Engineer: The target is a DUF3967 domain-containing protein from Bacillaceae, possibly just one domain of it: MDNLSTKDIAKITDIAESTVRKYAQLLEANGYIFNRNISGYRVYNKQDAKVFSEFKNVSKAESSVEETARNIASKYITKPSTDKGDVLGDTQSHQGFDHDTVADLMKKVNVLTDMNEKQMKFNEELLRRLDQQQKYLDERLEARDQTLIESLRETQETKQLLLAAREEEKSQKGFFRKLFGK

The starting binder is a 64-residue minibinder: SPIRRLIKTILGNALQMIEIRRRLRRQRRRLQGQQTQQQQEEDEEAEDADQDLENEIKKLLKAV

A model of the two together, with the target as the first chain:
């Protein structure tokens, strides 16, 4: 499965990045679903790229970008099969009515709850590590700022030395001109 | 009760994942140092989506 960025889509479809974002927003408003990565940004696949290309082409022929988004979104929204008005394979009762069925369901619920609690502990540790990394980055950025300040000071000192040398040349030249009459 | 507890842990996990996303976006901004207007707009959009989802999750938690 491809994880294309907005920049990747822009290159593939020859659409400006801001326009890709605009089309994505309009499509989402009309029910189209995009994947998102772990940071929460939209990611796209090859099908999405085709949808954006169609959006671009159809919007040239139509005056309404919102109507285009509605039409395209409705065309590509994948719903569970409408043939499943009644999926006969799943007509069995899903409620367990005897004690053995309820006990098995409760056992499965407890297992899932335990797994979710373990995931929550992992997430807590991940958040703690992100906080530590943030602190480390803040310290490195502060140290880098101090190095930059020292570098700028050294550059300014060099500039002052060059200006002083130029002024000394002017003084010597003026002195010789005054002394020798030209 | 056990089903209610399971639903609460699932929703709790979702809230934690939203916070993880926020931390990852914040960290990316600091590592890059500067953002284009396009990147800034993407960050705002992602945060708006997470805020909407967080609000919905909190409503569900009150209902459970």
């Amino acid at each position: 499965m491809d994880n294309l960025s907005t920049k990747d889509i822009a290159k593939i479809t020859d659409i400006a990045e801001s326009t890709v974002r605009k089309y994505a927003q309009l499509l989402e408003a009309n029910g189209y679903i995009f994947n998102r990565n772990i940071s929460g940004y939209r990611v796209y696949n090859k099908q999405d790229a085709k949808v954006f290309s169609e959006f671009k082409n159809v919007s040239k022929a139509e005056s309404s970008v919102e109507e285009t988004a509605r039409n395209i979104a409705s065309k590509y929204i994948t719903k569970p099969s409408t043939d499943k008005g009644d999926v006969l394979g799943d007509t069995q009762s899903h409620q367990g009515f005897d004690h053995d069925t309820v006990a098995d369901l409760m056992k499965k619920v407890n297992v899932l709850t335990d797994m979710n609690e373990k995931q929550m502990k992992f997430n807590e540790e991940l958040l703690r590590r992100l906080d530590q990394q943030q602190k480390y980055l803040d310290e490195r950025l502060e140290a880098r700022d101090q190095t930059l300040i020292e570098s700028l000071r050294e550059t300014q000192e060099t500039k002052q030395l060059l200006l002083a040398a130029r002024e000394e040349e002017k003084s010597q030249k003026g002195f010789f001109r005054k002394l020798f009459g030209k | 009760s056990p089903i209610r507890r399971l639903i609460k842990t699932i929703l709790g996990n979702a809230l934690q994942m939203i916070e993880i996303r926020r931390r990852l976006r914040r960290q990316r901004r600091r590592l890059q140092g500067q953002q284009t207007q396009q990147q800034q707009e993407e960050d705002e959009e992602a945060e708006d989506a997470d805020q909407d989802l967080e609000n919905e999750i909190k409503k569900l938690l009150k209902a459970v």

What is the site like?

Analyst: One part spans target helix residues M106 to D138, mixing hydrophobic and polar side chains. The other includes T6, E17, R21, Q25 and the loop from R36 to R42. All structures and effects here are computed, with no experimental confirmation. Each trial is compared with the parent, the best design so far, which changes only when a trial beats it.

Engineer: Is binding lost with L6I+R25Y?

Analyst: Yes, predicted binding declines. Both replacements are in binder helix 1, but neither the starting design nor the variant settles into a reliable pose, so contacts offer no explanation.

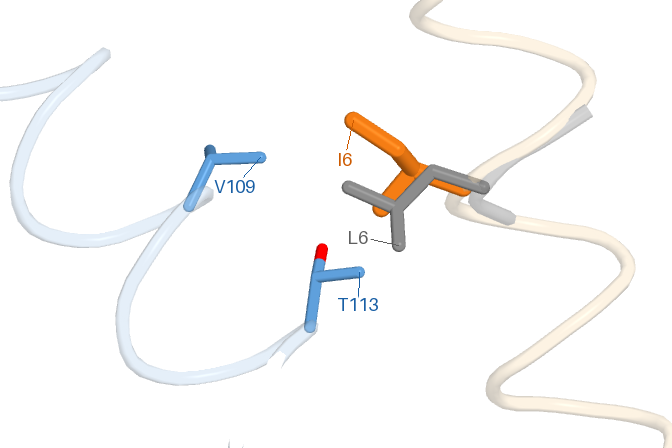
L6I near target V109 and T113, with the old binder overlaid on the new pose, the old side chain gray, the new orange and target residues blue. Here and below, any dashes link polar atoms that lie close in one sampled model; some don't hold up in repeat predictions, and the text doesn't count them.

Engineer: Suppose E19P+I20V were introduced. What would happen?

Analyst: Probably little change in predicted binding. Proline tends to disrupt helices and valine shortens a hydrophobic side chain, but helix 1's placement is uncertain either way.

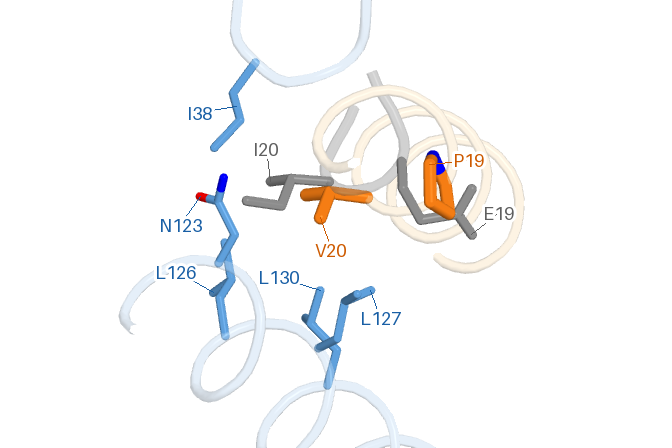
E19P+I20V with target I38, N123, L126, L127 and L130.

Engineer: Will the target be bound less tightly after K8R+Q38D?

Analyst: No, more tightly, the prediction says, and this becomes the parent. A credible pose emerges. Binder D38, in helix 2, forms a salt bridge and a backbone hydrogen bond with target R21, despite lying against the like-charged target E17. Binder R8 makes no consistent contact, so D38 is the likelier cause, though neither replacement is isolated.

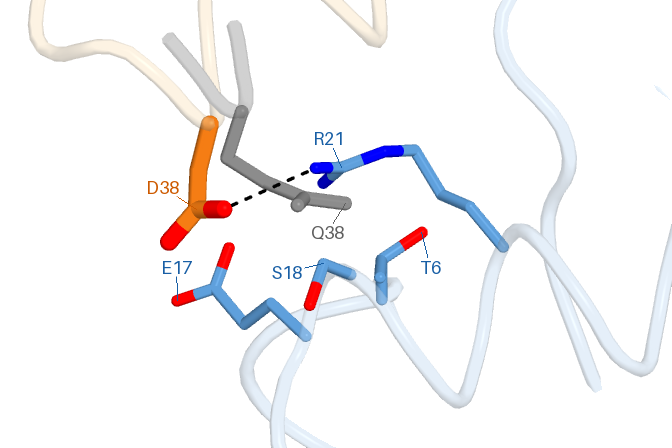
Q38D with target T6, E17, S18 and R21.

Engineer: Is binding lost with E42V?

Analyst: Yes, predicted binding declines sharply. Binder E42 hydrogen-bonds to target T6 and rests against target R21 and Y41. Valine's short, nonpolar side chain cannot make that bond, which may be why the pose becomes unreliable.

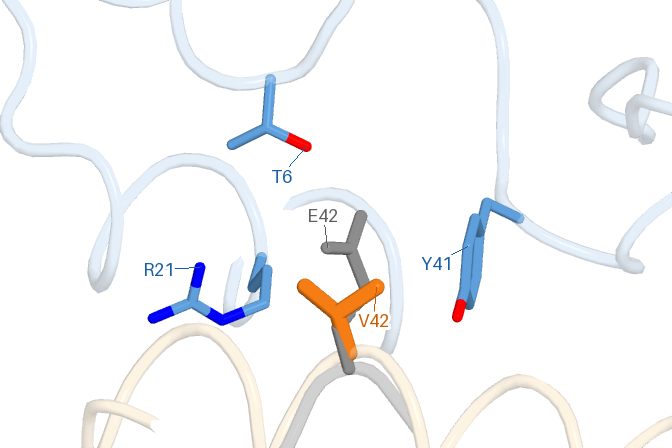
E42V with target T6, R21 and Y41.

Engineer: What would R5K+D43A do?

Analyst: Binding would probably weaken, and the modelled pose becomes uncertain. In the parent, binder R5 touches target T113 and forms a salt bridge with target E117, while binder D43 lies against target Y41 and hydrogen-bonds to it. Lysine keeps the charge, whereas alanine cannot keep that hydrogen bond.

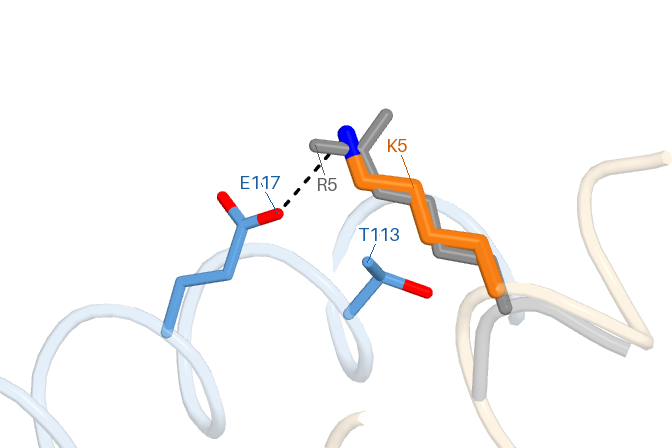
R5K with target T113 and E117.

Engineer: Will the target be bound less tightly after R5H+D43L?

Analyst: Yes, much less tightly in the prediction, with no dependable pose. Histidine is shorter than arginine and mostly neutral, and leucine offers target Y41 no polar partner. Either could be responsible.

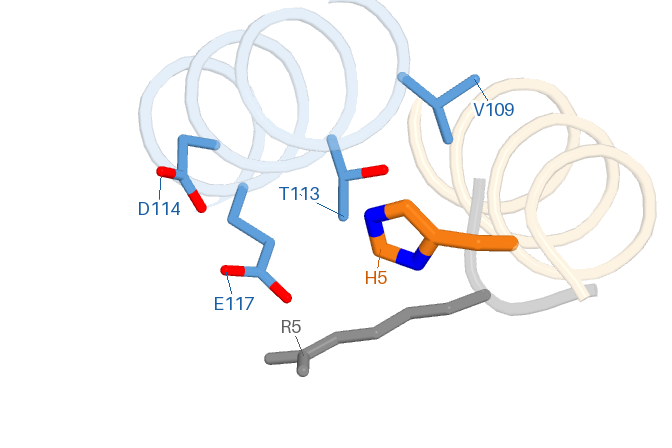
R5H near target T113 and E117, with the variant overlaid on the earlier pose.

Engineer: Is binding lost with R5L?

Analyst: No, predicted binding is roughly preserved. Leucine still touches target T113 but gives up the salt bridge to target E117, while the hydrogen bond to target N116 passes from binder T9 to N13. The bridge seems dispensable, which points suspicion at losing binder D43 in the previous two trials.

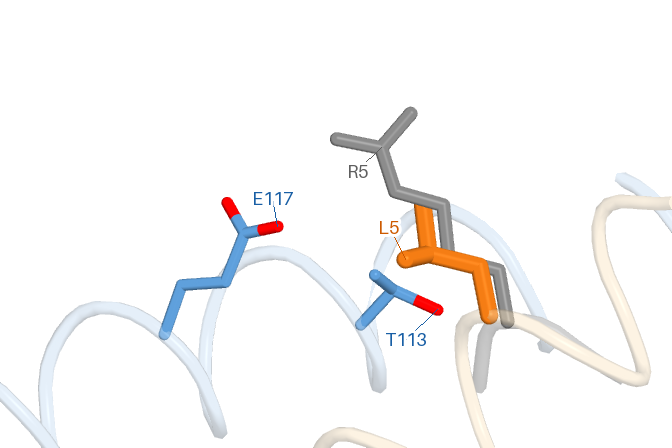
R5L with target T113 and E117.

Engineer: Suppose R21Q were introduced. What then?

Analyst: Predicted binding would weaken greatly. The binder's own R21, in helix 1, lies against target loop residues S39 and G40. With glutamine no convincing pose remains, so arginine's reach or charge may matter here.

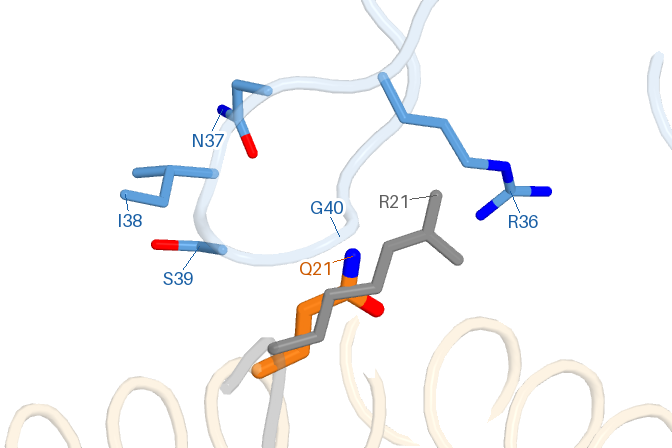
R21Q with the target loop from R36 to G40.

Engineer: Will the target be bound less tightly after L24V+R30A+E41K?

Analyst: Yes, less tightly, as modelled. Binder V24 keeps leucine's contacts with target I38, S39 and L130. However, binder A30 loses the salt bridge to target D138, and binder K41 trades one with target R21 for a like charge. Binder E42 picks up a bridge to that arginine, but the charge changes plausibly cost more.

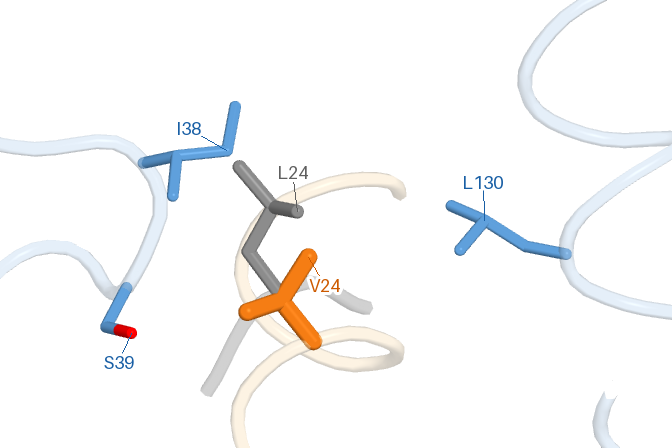
L24V with target I38, S39 and L130.

Engineer: Is binding lost with R21E+Q27N?

Analyst: Yes, predicted binding falls steeply, and the pose is in doubt. Glutamate reverses the binder's charge beside target S39 and G40, and asparagine may be too short for binder Q27's hydrogen bond to target Q133. Given R21Q, losing the arginine could suffice.

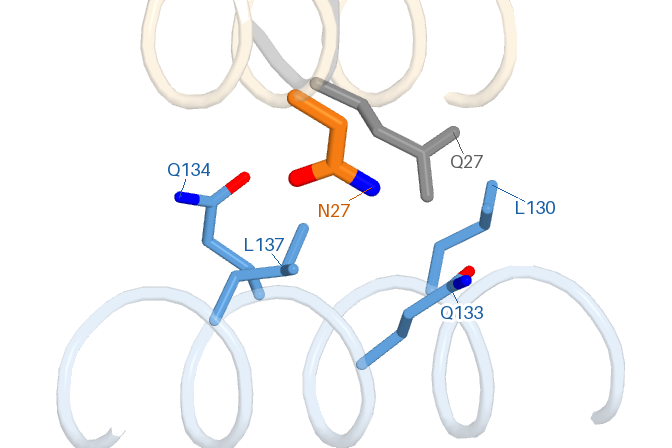
Q27N near target L130, Q133, Q134 and L137, with the variant overlaid on the earlier pose.

Engineer: What would happen with D38E+E45N+A49E?

Analyst: Binding would probably weaken a great deal, and no trustworthy pose is predicted. Glutamate lengthens the binder's acid between target R21 and E17. Asparagine removes the charge from binder position 45, which bridges to target R42 and hydrogen-bonds to target Q25. Binder A49 only grazes target R36 in the parent. The three effects cannot be separated.

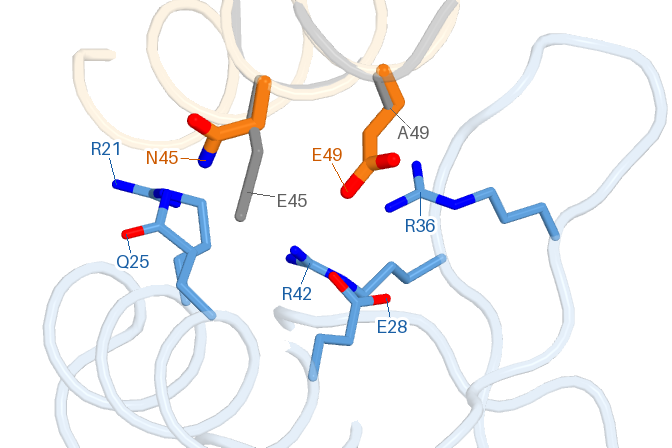
E45N+A49E near target Q25, R36 and R42, with the variant overlaid on the earlier pose.

Engineer: Will the target be bound less tightly after E45D?

Analyst: No, far more tightly by prediction, making this the parent. Aspartate keeps the hydrogen bond to target Q25 and the salt bridge to target R42, though it no longer packs against Q25. Binder E42 gains a bridge to target R21. The shorter acid may seat helix 2 better among these arginines.

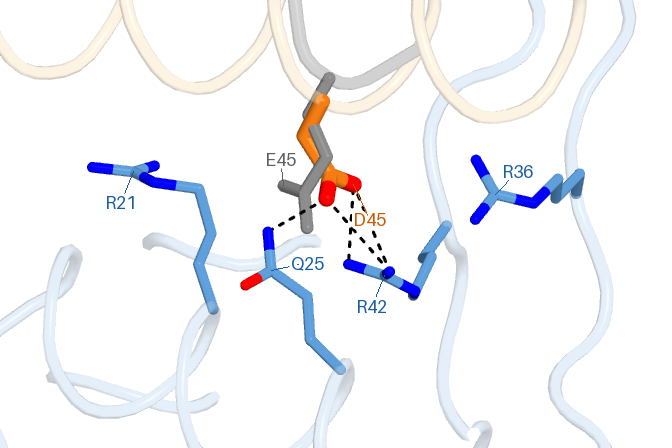
E45D with target R21, Q25, R36 and R42.

Engineer: Is binding lost with T9L?

Analyst: No, predicted binding stays about level. Binder T9 hydrogen-bonds to target N116. Leucine instead nestles against target T113, N116, E117 and M120, and binder N13 takes over the bond. Binder R5 loses touch with target T113, so the changes may cancel.

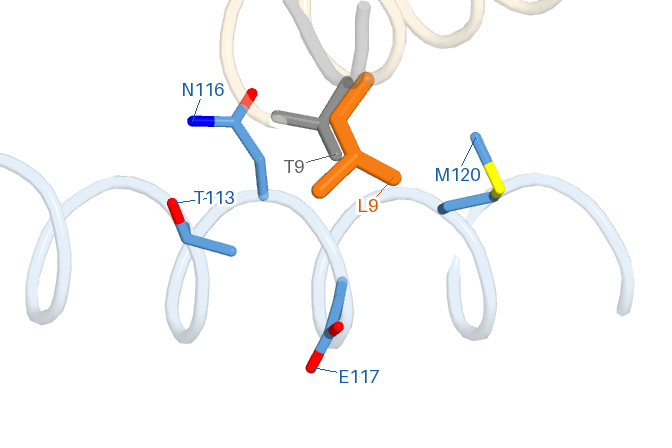
T9L with target T113, N116, E117 and M120.

Engineer: Suppose it were T9S instead?

Analyst: Again, little change is expected. Serine loses the bond to target N116 and only brushes the residues leucine touches. This position seems tolerant of both size and polarity.

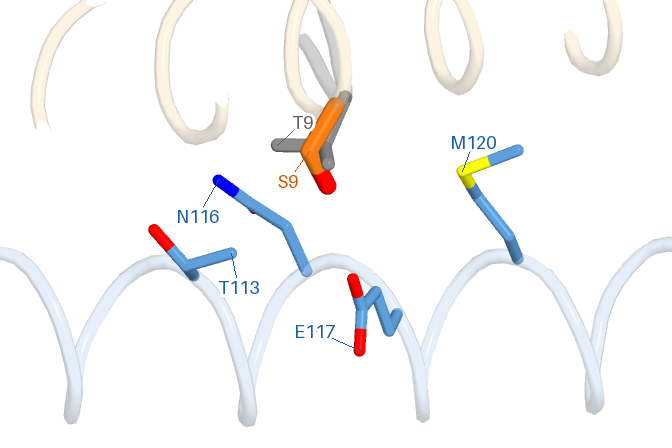
T9S with target T113, N116, E117 and M120.

Engineer: Will the target be bound less tightly after D38N+E41P?

Analyst: Yes, much less tightly in the model. Binder N38 has no lasting contact, and binder P41 touches target R21 without a charge to offer. With binder E42's bridge also gone, three acids stop pairing with that arginine, a likely cause. Proline may also distort helix 2.

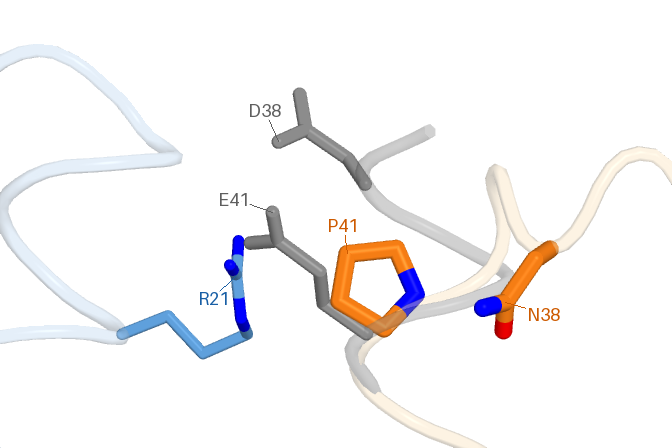
D38N+E41P with target R21, the old binder overlaid on the new pose.

Engineer: Is binding lost with T9L+A14G+R28K?

Analyst: No, predicted binding improves, and this becomes the parent. Binder L9 and N13 repeat their contacts from T9L, and binder G14, like alanine, has no regular partner. Binder K28 rests on target Y41, which arginine only skims. Since T9L alone changes little, that lysine may help, but so might glycine or the combination.

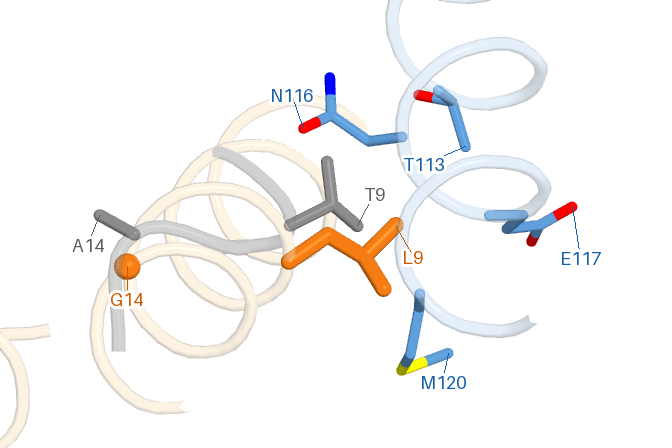
T9L+A14G with target T113, N116, E117 and M120.

Engineer: What would L31F+E42Y+A49Q do?

Analyst: Predicted binding would weaken severely. Binder F31 scarcely reaches target L137, where leucine sits snugly. Binder Y42 hydrogen-bonds to target N37, giving up glutamate's bonds to target T6 and R21. Binder Q49 gains contacts with target Y41 and R42, while binder R21 moves from target S39 and G40 to Y41. The interface seems to shift, and as with E42V, losing the acid is a plausible cause.

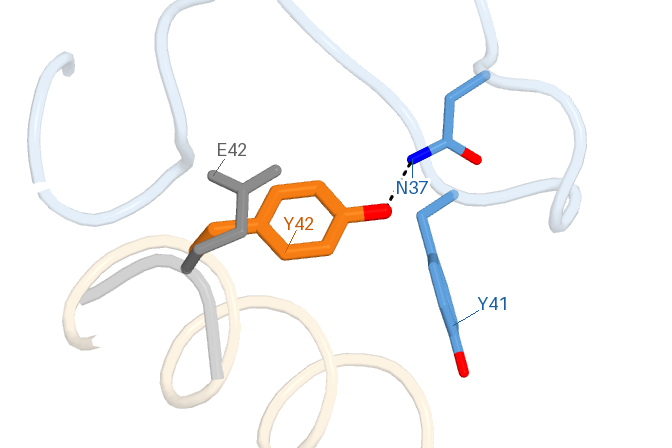
E42Y with target N37 and Y41, the old binder overlaid on the new pose.

Engineer: Will the target be bound less tightly after K28R+D38Q?

Analyst: Yes, far less tightly, as predicted. Binder R28 still lies on target Y41, but binder Q38 merely grazes target E17 and loses both bonds to target R21. Binder D45 bridges to that arginine in place of E42. Losing the aspartate looks the likelier cause, although it is not isolated.

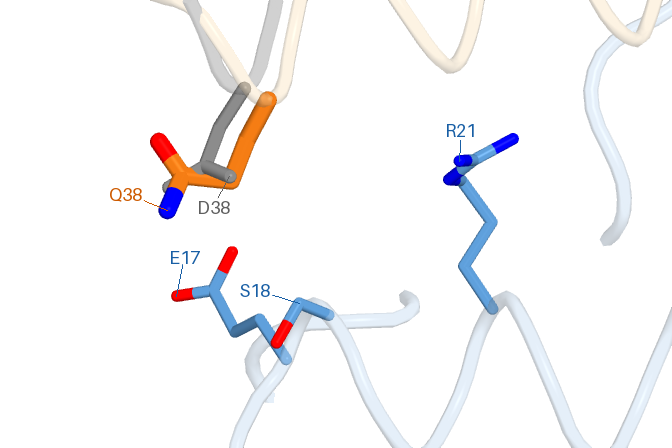
D38Q with target E17, S18 and R21.

Engineer: Which design comes out best?

Analyst: The one carrying K8R+T9L+A14G+R28K+Q38D+E45D, with a well-defined modelled interface and far better predicted binding than the start: SPIRRLIRLILGNGLQMIEIRRRLRRQKRRLQGQQTQDQQEEDEDAEDADQDLENEIKKLLKAV

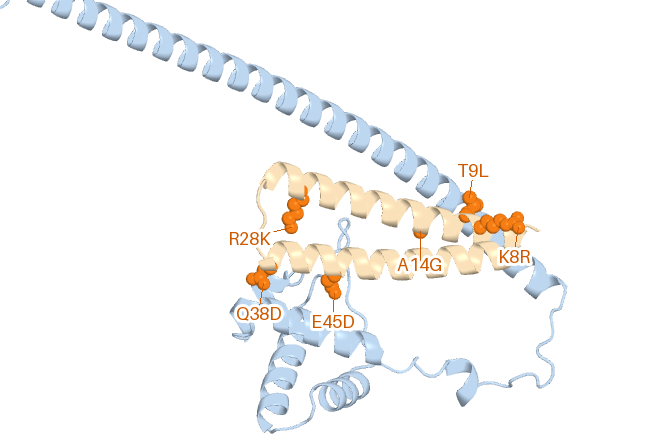
The final complex, with the target pale blue, the binder pale orange and side chains that differ from the start as orange spheres.

Engineer: What does this target want from a binder?

Analyst: The predictions favor an acidic helix 2: binder D38, E41 and E42 around target R21, D43 against target Y41, and the short D45 between target Q25 and R42. The evidence is clearest for E42 and D45, where single replacements matter greatly.

On helix 1, they favor arginine at binder position 21 against the target loop. Binder L6, I20, L24 and L31 supply hydrophobic contacts along the target helix, and binder N13, Q16, R23, Q27 and R30 add polar bonds, though none of these is changed alone. Binder positions 5 and 9 appear more forgiving.

The predictions argue against replacing binder R21 or neutralizing or reversing the acids facing the target, and they suggest caution over lengthening D38 or D45.